Student: The target is an Hpt domain-containing protein from Flammeovirgaceae: MAISTYPMDFSFTDTLFEGDKEGYIDFLSISIDEFESDFPKLKVALEDKDSDLFSAVKHKFSTRLHTFNLDTLERFMADVGANYKEDVNSVDPTMAWAELERHLRNILDTLNEKLSEIKNN

The starting minibinder is: MSEEEEEEEEEIREEGKEKARELLKKSKNKSELYDKIFEVAREYRENPEEAEEFMVGIAEVLKEV

Here is the predicted structure of the unmutated complex.
């Protein structure tokens, strides 16, 4: 699957950082670091059957997902979170993380591609 | 563009600057700052032209950070 086809929307951030290349680079770098270091805490939450941790991490990323219009991922996390809150055993942690990891990989690849584009312009 | 529209745009831009400065004071780090800015900007969407001008004000302050 081509990385450029992942539905990450940069229109809002393109507007915000218009004329501020260094600020955009800084923002994208921070976002990459957060997805790399904090998003995998969802895996820990799933493995430990920790519904509170899952909700906290989901909440932390909520605004960032909205910023990039990542609706499919947000819905998936909401569905997993709701099921997990009702019954921690209702969610298959291996299958749930496989889907979350697929999104994470695509997000990181897309963010790094965007960062490279900003740096080379 | 009329003189009245130009004055409204300047007022909205100033509102954006003031909000950005407020959020700078309330934010512990840049990540928190960016999230707060995105939340506020998304709330300002009833009029796209006003939202765009508000963002210009925010962006002017961000360049100083």
């Amino acid at each position: 699957m081509a990385i450029s086809t992942y539905p990450m929307d940069f229109s809002f951030t393109d507007t915000l950082f218009e004329g501020d290349k260094e600020g955009y680079i800084d923002f994208l770098s921070i976002s990459i670091d957060e997805f790399e270091s904090d998003f995998p805490k969802l895996k820990v939450a799933l493995e430990d059957k920790d519904s509170d941790l899952f909700s906290a991490v989901k909440h932390k990323f909520s605004t960032r997902l909205h910023t990039f219009n990542l609706d499919t991922l947000e819905r998936f996390m909401a569905d997993v979170g709701a099921n997990y809150k009702e019954d921690v055993n209702s969610v298959d942690p291996t299958m749930a993380w496989a889907e979350l990891e697929r999104h994470l990989r695509n997000i990181l690849d897309t963010l790094n591609e965007k960062l490279s584009e900003i740096k080379n312009n | 563009m009329s003189e009245e529209e130009e004055e409204e745009e300047e007022e909205i831009r100033e509102e954006g600057k003031e909000k950005a400065r407020e959020l700078l004071k309330k934010s512990k780090n840049k990540s928190e700052l960016y999230d707060k800015i995105f939340e506020v900007a998304r709330e300002y969407r009833e009029n796209p032209e006003e939202a765009e001008e508000f963002m210009v004000g925010i962006a002017e302050v961000l360049k100083e950070v």

Tutor: All the structures and binding changes we discuss are computed predictions, not experimental observations.

Student: Does p.Ile37Val + p.Glu39Gln + p.Val56Lys in the binder favour binding or disfavour it?

Tutor: It is predicted to favour it, and this variant becomes the current lead. Val37 still rests against target Leu16, Gln39 keeps the hydrogen bond to target Thr63, and position 56 has no steady partner before or after. Binder Met55 gains contact with target Thr15, but no single substitution can take the credit.

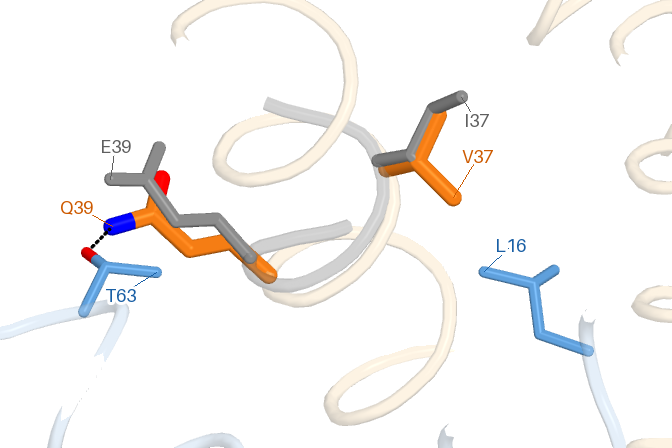
Substitutions p.Glu39Gln and p.Ile37Val near target Leu16 and Thr63, with old side chains gray, new ones orange and target residues blue. These views use one predicted model apiece and draw its polar contacts as dashes; the discussion ignores those that don't recur across predictions.

Student: Which way does p.Lys30Arg + p.Glu49Lys + p.Met55Leu shift affinity?

Tutor: Downward; predicted affinity drops. Arg30 keeps the salt bridge to target Asp26 but leaves target Ile30. Leu55 keeps methionine's partners, and position 49 stays off the interface. Binder Ala41 and Leu62 lose hydrophobic contacts while Ala59 and Lys63 gain contacts, so the cause is unclear.

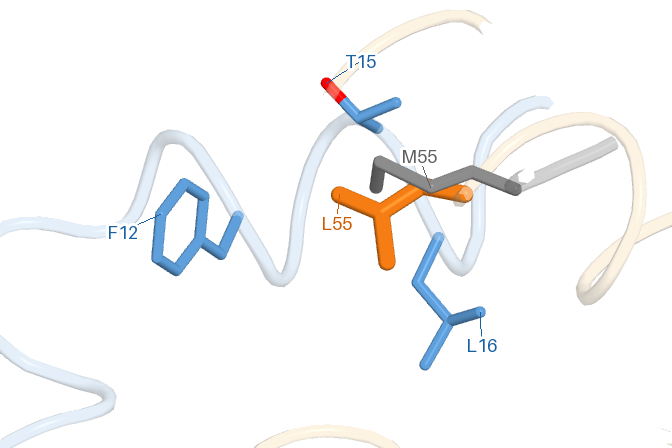
Substitution p.Met55Leu beside target Phe12, Thr15 and Leu16.

Student: Would ordering p.Ser31Pro + p.Asp35Leu + p.Phe38Ile give me a better binder?

Tutor: No, a much worse one is predicted, with no reliable docking. In the current lead's second helix, Ser31 hydrogen-bonds to target Glu34 and Arg64, Asp35 pairs with that arginine, and Phe38 lies against target Phe12, Thr63, His66 and Thr67. Losing two polar side chains and a broad ring together is plausibly too much.

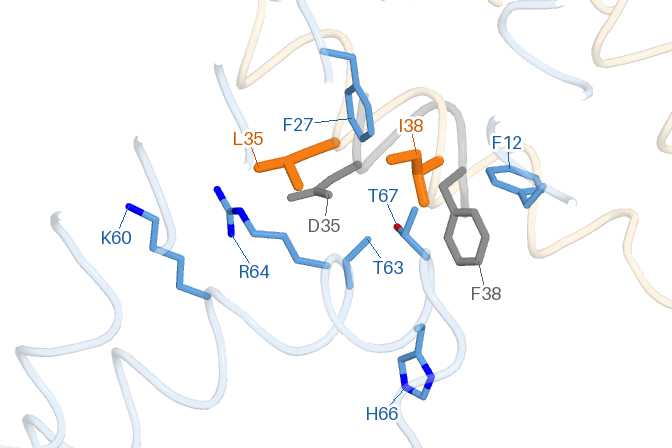
Substitutions p.Phe38Ile and p.Asp35Leu with target Phe12, Thr63, Arg64 and Thr67.

Student: If we introduce p.Asp35Glu + p.Val37Ile + p.Met55Leu, should we expect improvement?

Tutor: No, expect a steep decline. Glu35 loses aspartate's salt bridge to target Arg64 and sits near target Glu34, where like charges may repel. Ile37 only grazes target Leu16, and Leu55 retains just target Phe12. Binder Ser31 and Tyr34 each lose a hydrogen bond too.

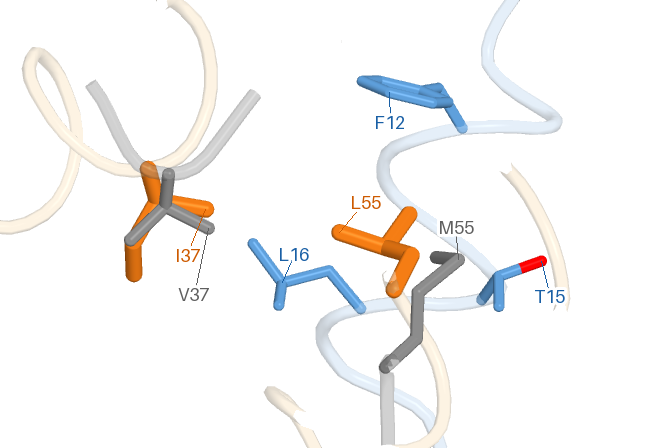
Substitutions p.Met55Leu and p.Val37Ile near target Phe12, Thr15 and Leu16.

Student: Would I regret ordering p.Tyr34Ile + p.Asp35Tyr + p.Lys63Ser?

Tutor: Probably; predicted binding gets far worse, and no convincing complex forms. Binder Tyr34 ordinarily lies against target Phe17 and Phe27 and hydrogen-bonds to target Asp26. Its ring goes, along with the charge of Asp35 and the long Lys63 side chain that reaches target Asp20. Any of these could matter.

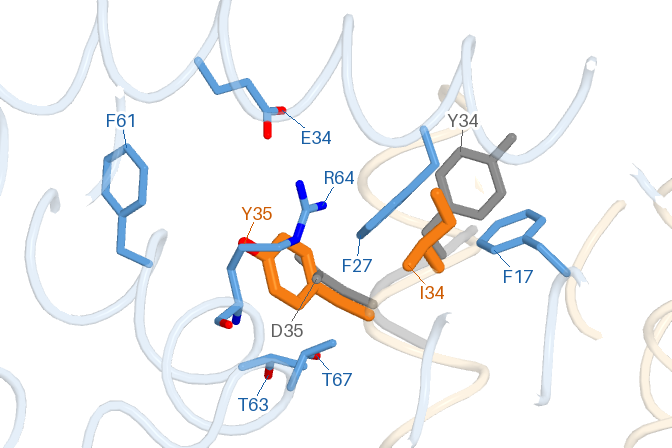
Substitutions p.Tyr34Ile and p.Asp35Tyr, overlaid on the earlier design's pose, near target Phe17, Phe27 and Arg64.

Student: Is p.Lys30Phe + p.Ser31Thr + p.Arg42Phe tighter or looser than the current lead?

Tutor: Much looser in the prediction, with its placement uncertain. Phenylalanine cannot reproduce the salt bridge from Lys30 to target Asp26. Threonine adds a branch where Ser31 makes its hydrogen bonds, and a rigid ring replaces the flexible Arg42 beside target His66. These effects cannot be separated.

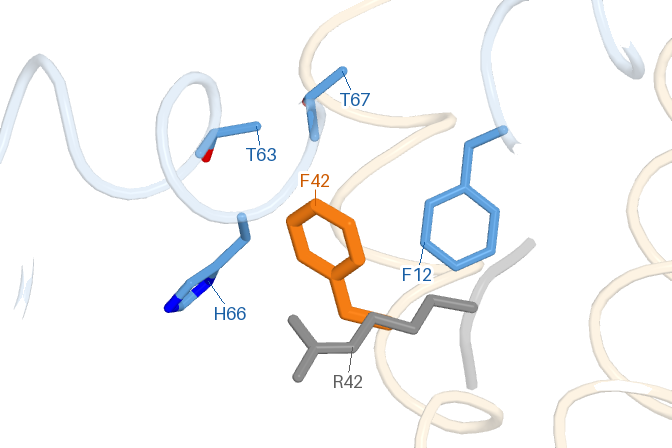
Substitution p.Arg42Phe near target Phe12, His66 and Thr67.

Student: Does p.Tyr34Arg + p.Asp35Asn + p.Arg42Leu help binding or hinder it?

Tutor: It is predicted to hinder it severely, leaving no dependable binding position. Arg34 offers a charge where tyrosine meets two target phenylalanines. Asn35 is about aspartate's size but cannot form a salt bridge with target Arg64, and Leu42 has less reach toward target His66.

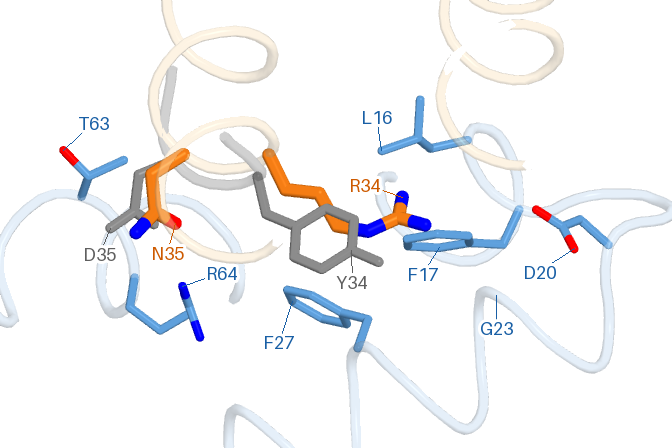
Substitutions p.Tyr34Arg and p.Asp35Asn, overlaid on the earlier design's pose, near target Phe17, Phe27 and Arg64.

Student: Predict the direction of affinity for p.Phe38Met + p.Met55Pro + p.Lys63Glu.

Tutor: Sharply downward; affinity likely falls, and the complex is unresolved. Binder Phe38 and Met55 both cover target Phe12. Methionine lacks the flat ring, proline may disrupt the binder's third helix, and Glu63 could be repelled by target Asp20.

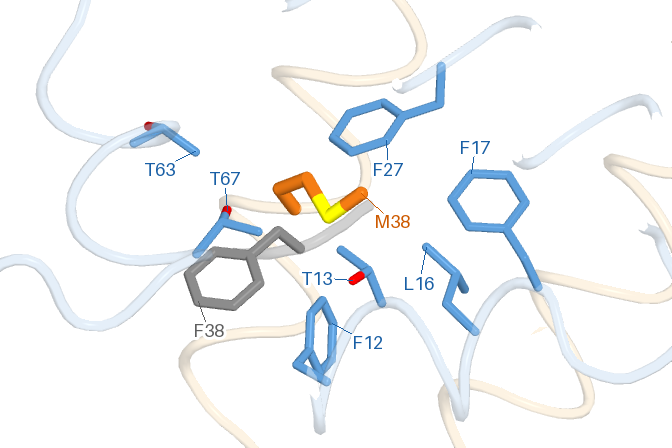
Substitution p.Phe38Met among target Phe12, Leu16, Phe27 and Thr67.

Student: Would p.Tyr34Val + p.Ala59Phe + p.Leu62His get me a better binder?

Tutor: No, a far worse one is expected, without a trustworthy arrangement on the target. Valine probably cannot fill tyrosine's place against target Phe17 and Phe27. Near target Leu16, the small Ala59 becomes bulky and Leu62 becomes more polar, which may spoil the hydrophobic fit.

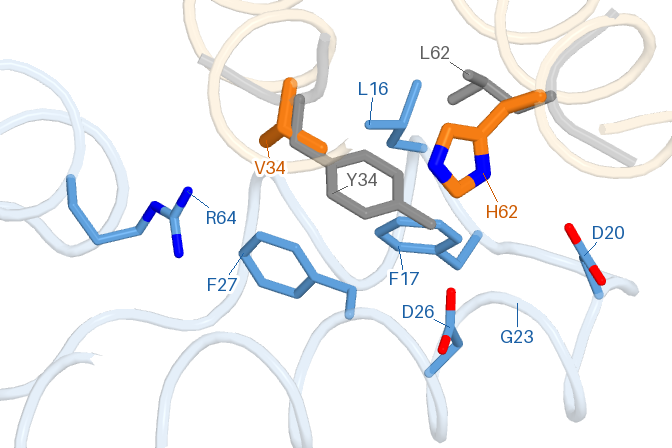
Substitutions p.Tyr34Val and p.Leu62His, overlaid on the earlier design's pose, near target Leu16, Phe17 and Phe27.

Student: Should we expect p.Asp35Glu alone to improve the binder?

Tutor: No, expect a large decline, with no credible docking. Asp35 sits against target Thr63 and forms a salt bridge with target Arg64. Glutamate has the same charge and just one more methylene, so length seems critical. This substitution could by itself account for the earlier decline in the variant containing it.

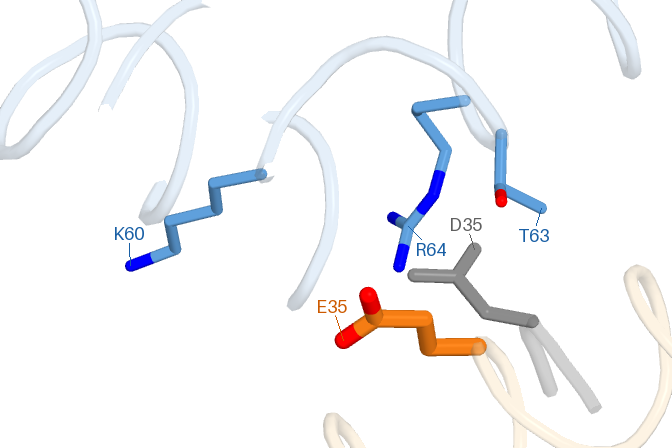
Substitution p.Asp35Glu near target Lys60, Thr63 and Arg64.

Student: Is p.Tyr44Arg + p.Met55Leu + p.Ala59Gly an order I'd regret?

Tutor: No, it improves predicted binding and becomes the current lead. Leu55 touches target Phe12, Thr15 and Leu16, as methionine does. Position 59 still only brushes that leucine, position 44 has no steady partner, and binder Ala41 loses target Phe12. The contacts don't explain the gain. Leu55 also appears in two poorer variants, so context seems to matter.

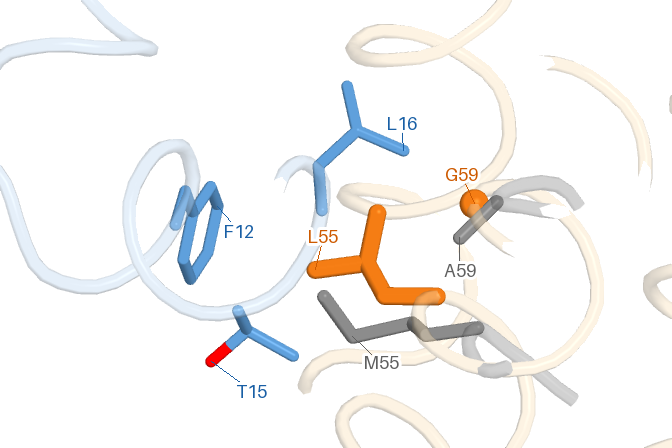
Substitutions p.Met55Leu and p.Ala59Gly beside target Phe12, Thr15 and Leu16.

Student: Against the current lead, does p.Tyr34Ile + p.Arg42Trp + p.Leu55Arg bind more tightly or more loosely?

Tutor: Far more loosely, by prediction. Ile34 still reaches target Phe17 and Phe27, but Trp42 loses target His66 and Arg55 loses target Leu16. Binder Phe38 also shifts from target Thr13 and Leu16 toward Thr63 and His66. Uncovering that hydrophobic leucine may be part of the cost.

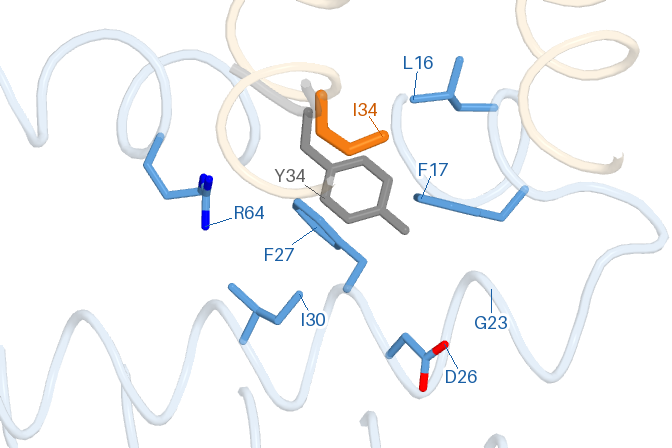
Substitution p.Tyr34Ile near target Phe17, Asp26 and Phe27.

Student: Is p.Lys30Arg + p.Leu55Met + p.Lys56Val favourable or unfavourable for binding?

Tutor: Strongly unfavourable in the prediction. Arg30 holds target Asp26 but loses target Ile30. The other substitutions restore starting residues: Met55 drops target Thr15, and Val56 lacks lysine's faint contact with target Glu18. These modest changes hardly explain so large a fall.

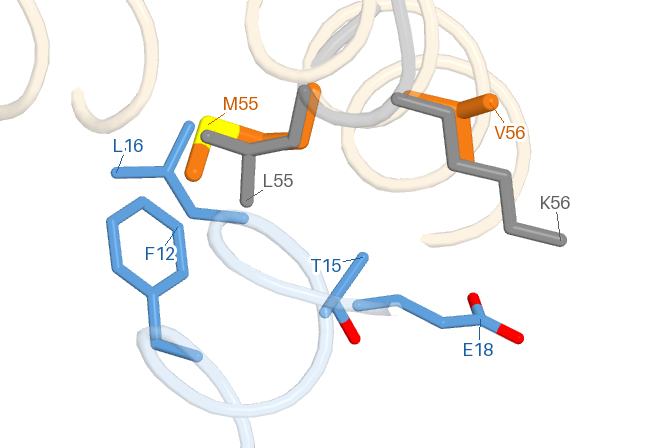
Substitutions p.Leu55Met and p.Lys56Val near target Phe12, Thr15, Leu16 and Glu18.

Student: Where does p.Tyr34Phe + p.Glu52Gln + p.Ile58Tyr move affinity?

Tutor: Far downward, it is predicted, and no settled complex emerges. Phe34 keeps a ring for target Phe17 and Phe27 but lacks the hydroxyl. Glu52 only skims target Thr15 to begin with, while tyrosine at 58 might crowd target Leu16, which isoleucine touches. We cannot single out the hydroxyl.

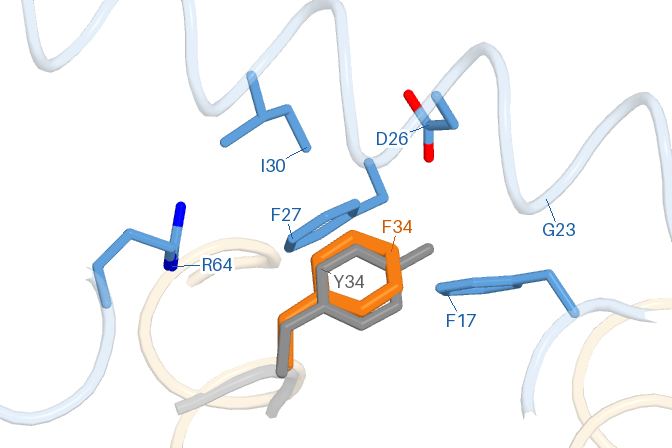
Substitution p.Tyr34Phe near target Phe17, Asp26 and Phe27.

Student: Would ordering p.Lys30Arg alone give me a better binder?

Tutor: No, a roughly equivalent one is predicted, so Lys30 stays. Arginine preserves the salt bridge to target Asp26 and gives up target Ile30. Positive charge seems to be what counts, which suggests that the earlier declines involving Arg30 depend on its companion substitutions.

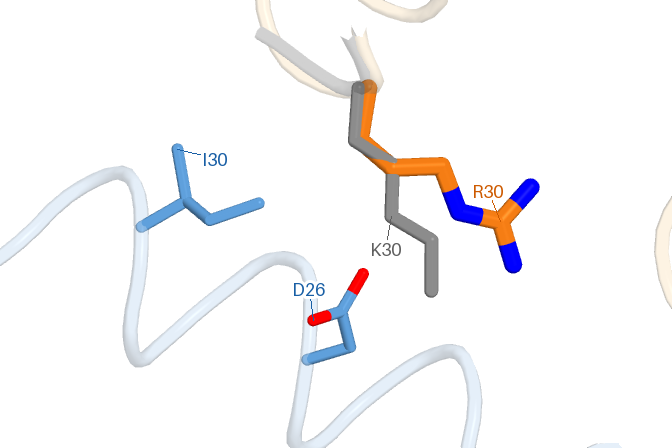
Substitution p.Lys30Arg beside target Asp26 and Ile30.

Student: If we introduce p.Ser31Val, is an improvement expected?

Tutor: No, expect a decline. Serine's hydroxyl hydrogen-bonds to target Glu34, whereas valine merely leans against it. A nonpolar group beside a carboxylate is probably a poor exchange for that bond.

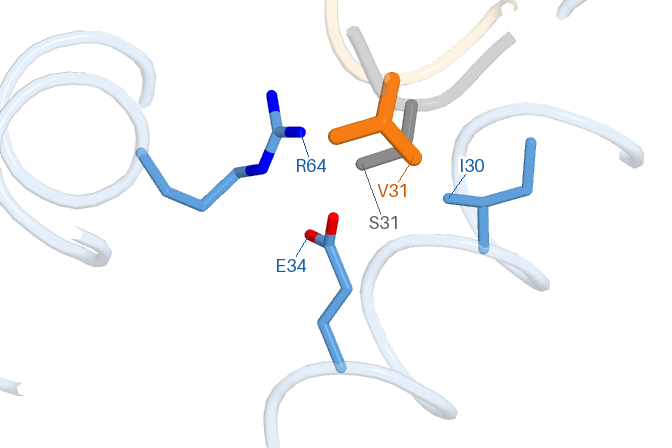
Substitution p.Ser31Val near target Ile30, Glu34 and Arg64.

Student: Binding-wise, would I regret p.Ile58Gln?

Tutor: No, predicted binding improves greatly, making this the current lead. Ile58, in the third helix, lies against target Leu16, while glutamine scarcely reaches it. The gain belongs to this substitution, yet its contacts don't explain it. Perhaps removing the branched side chain lets neighbouring residues settle better.

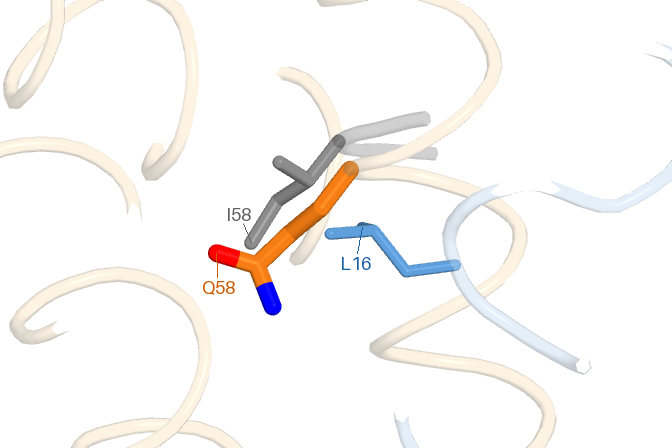
Substitution p.Ile58Gln beside target Leu16.

Student: Is p.Glu10Ala + p.Lys36Arg + p.Ala51Thr tighter or looser than the current lead?

Tutor: Neither; predicted affinity is about the same, and the substitutions are not kept. Binder positions 10 and 36 have no steady target contact either way. Thr51 meets target Phe12 more fully than alanine does, with no evident benefit.

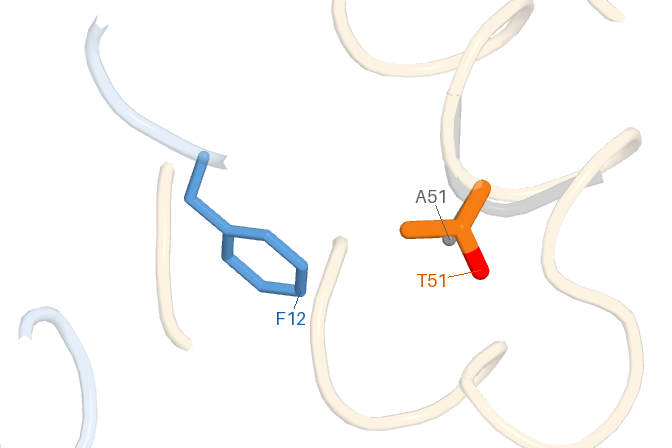
Substitution p.Ala51Thr beside target Phe12.

Student: Which design is best overall?

Tutor: The one carrying p.Ile37Val + p.Glu39Gln + p.Tyr44Arg + p.Met55Leu + p.Val56Lys + p.Ile58Gln + p.Ala59Gly. It is predicted to bind far better than the start, with a confidently modelled interface.

Its sequence is: MSEEEEEEEEEIREEGKEKARELLKKSKNKSELYDKVFQVARERRENPEEAEEFLKGQGEVLKEV

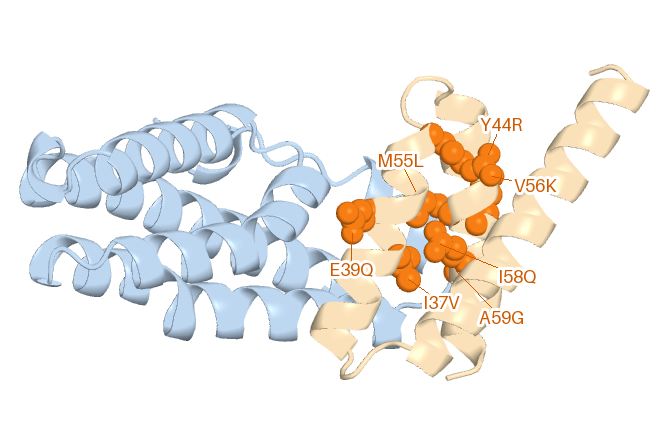
The whole final complex, with the target pale blue, the binder pale orange and side chains that differ from the start as orange spheres.

Student: What does this target want from a binder?

Tutor: The predictions favour a hydrophobic centre with precisely placed polar partners. Binder Tyr34 and Phe38 supply rings for the target's Phe12, Phe17 and Phe27, though neither is ever changed alone. Aliphatic Val37, Leu55 and Leu62 cover target Leu16, while position 58 does better with glutamine than isoleucine.

Around that centre, they favour short, acidic Asp35 for target Arg64, the Ser31 hydroxyl for target Glu34 and Arg64, and lysine or arginine at 30 for target Asp26. In the final model, binder Arg42 hydrogen-bonds to target Asn69 and the His66 backbone, and binder Lys63 to the target's Glu18 backbone, so both look worth keeping.

The clearest things to avoid are lengthening Asp35 and making Ser31 nonpolar. Replacing either aromatic residue or Arg42, or putting proline in the contacting helices, also looks risky, although that evidence comes only from combined substitutions.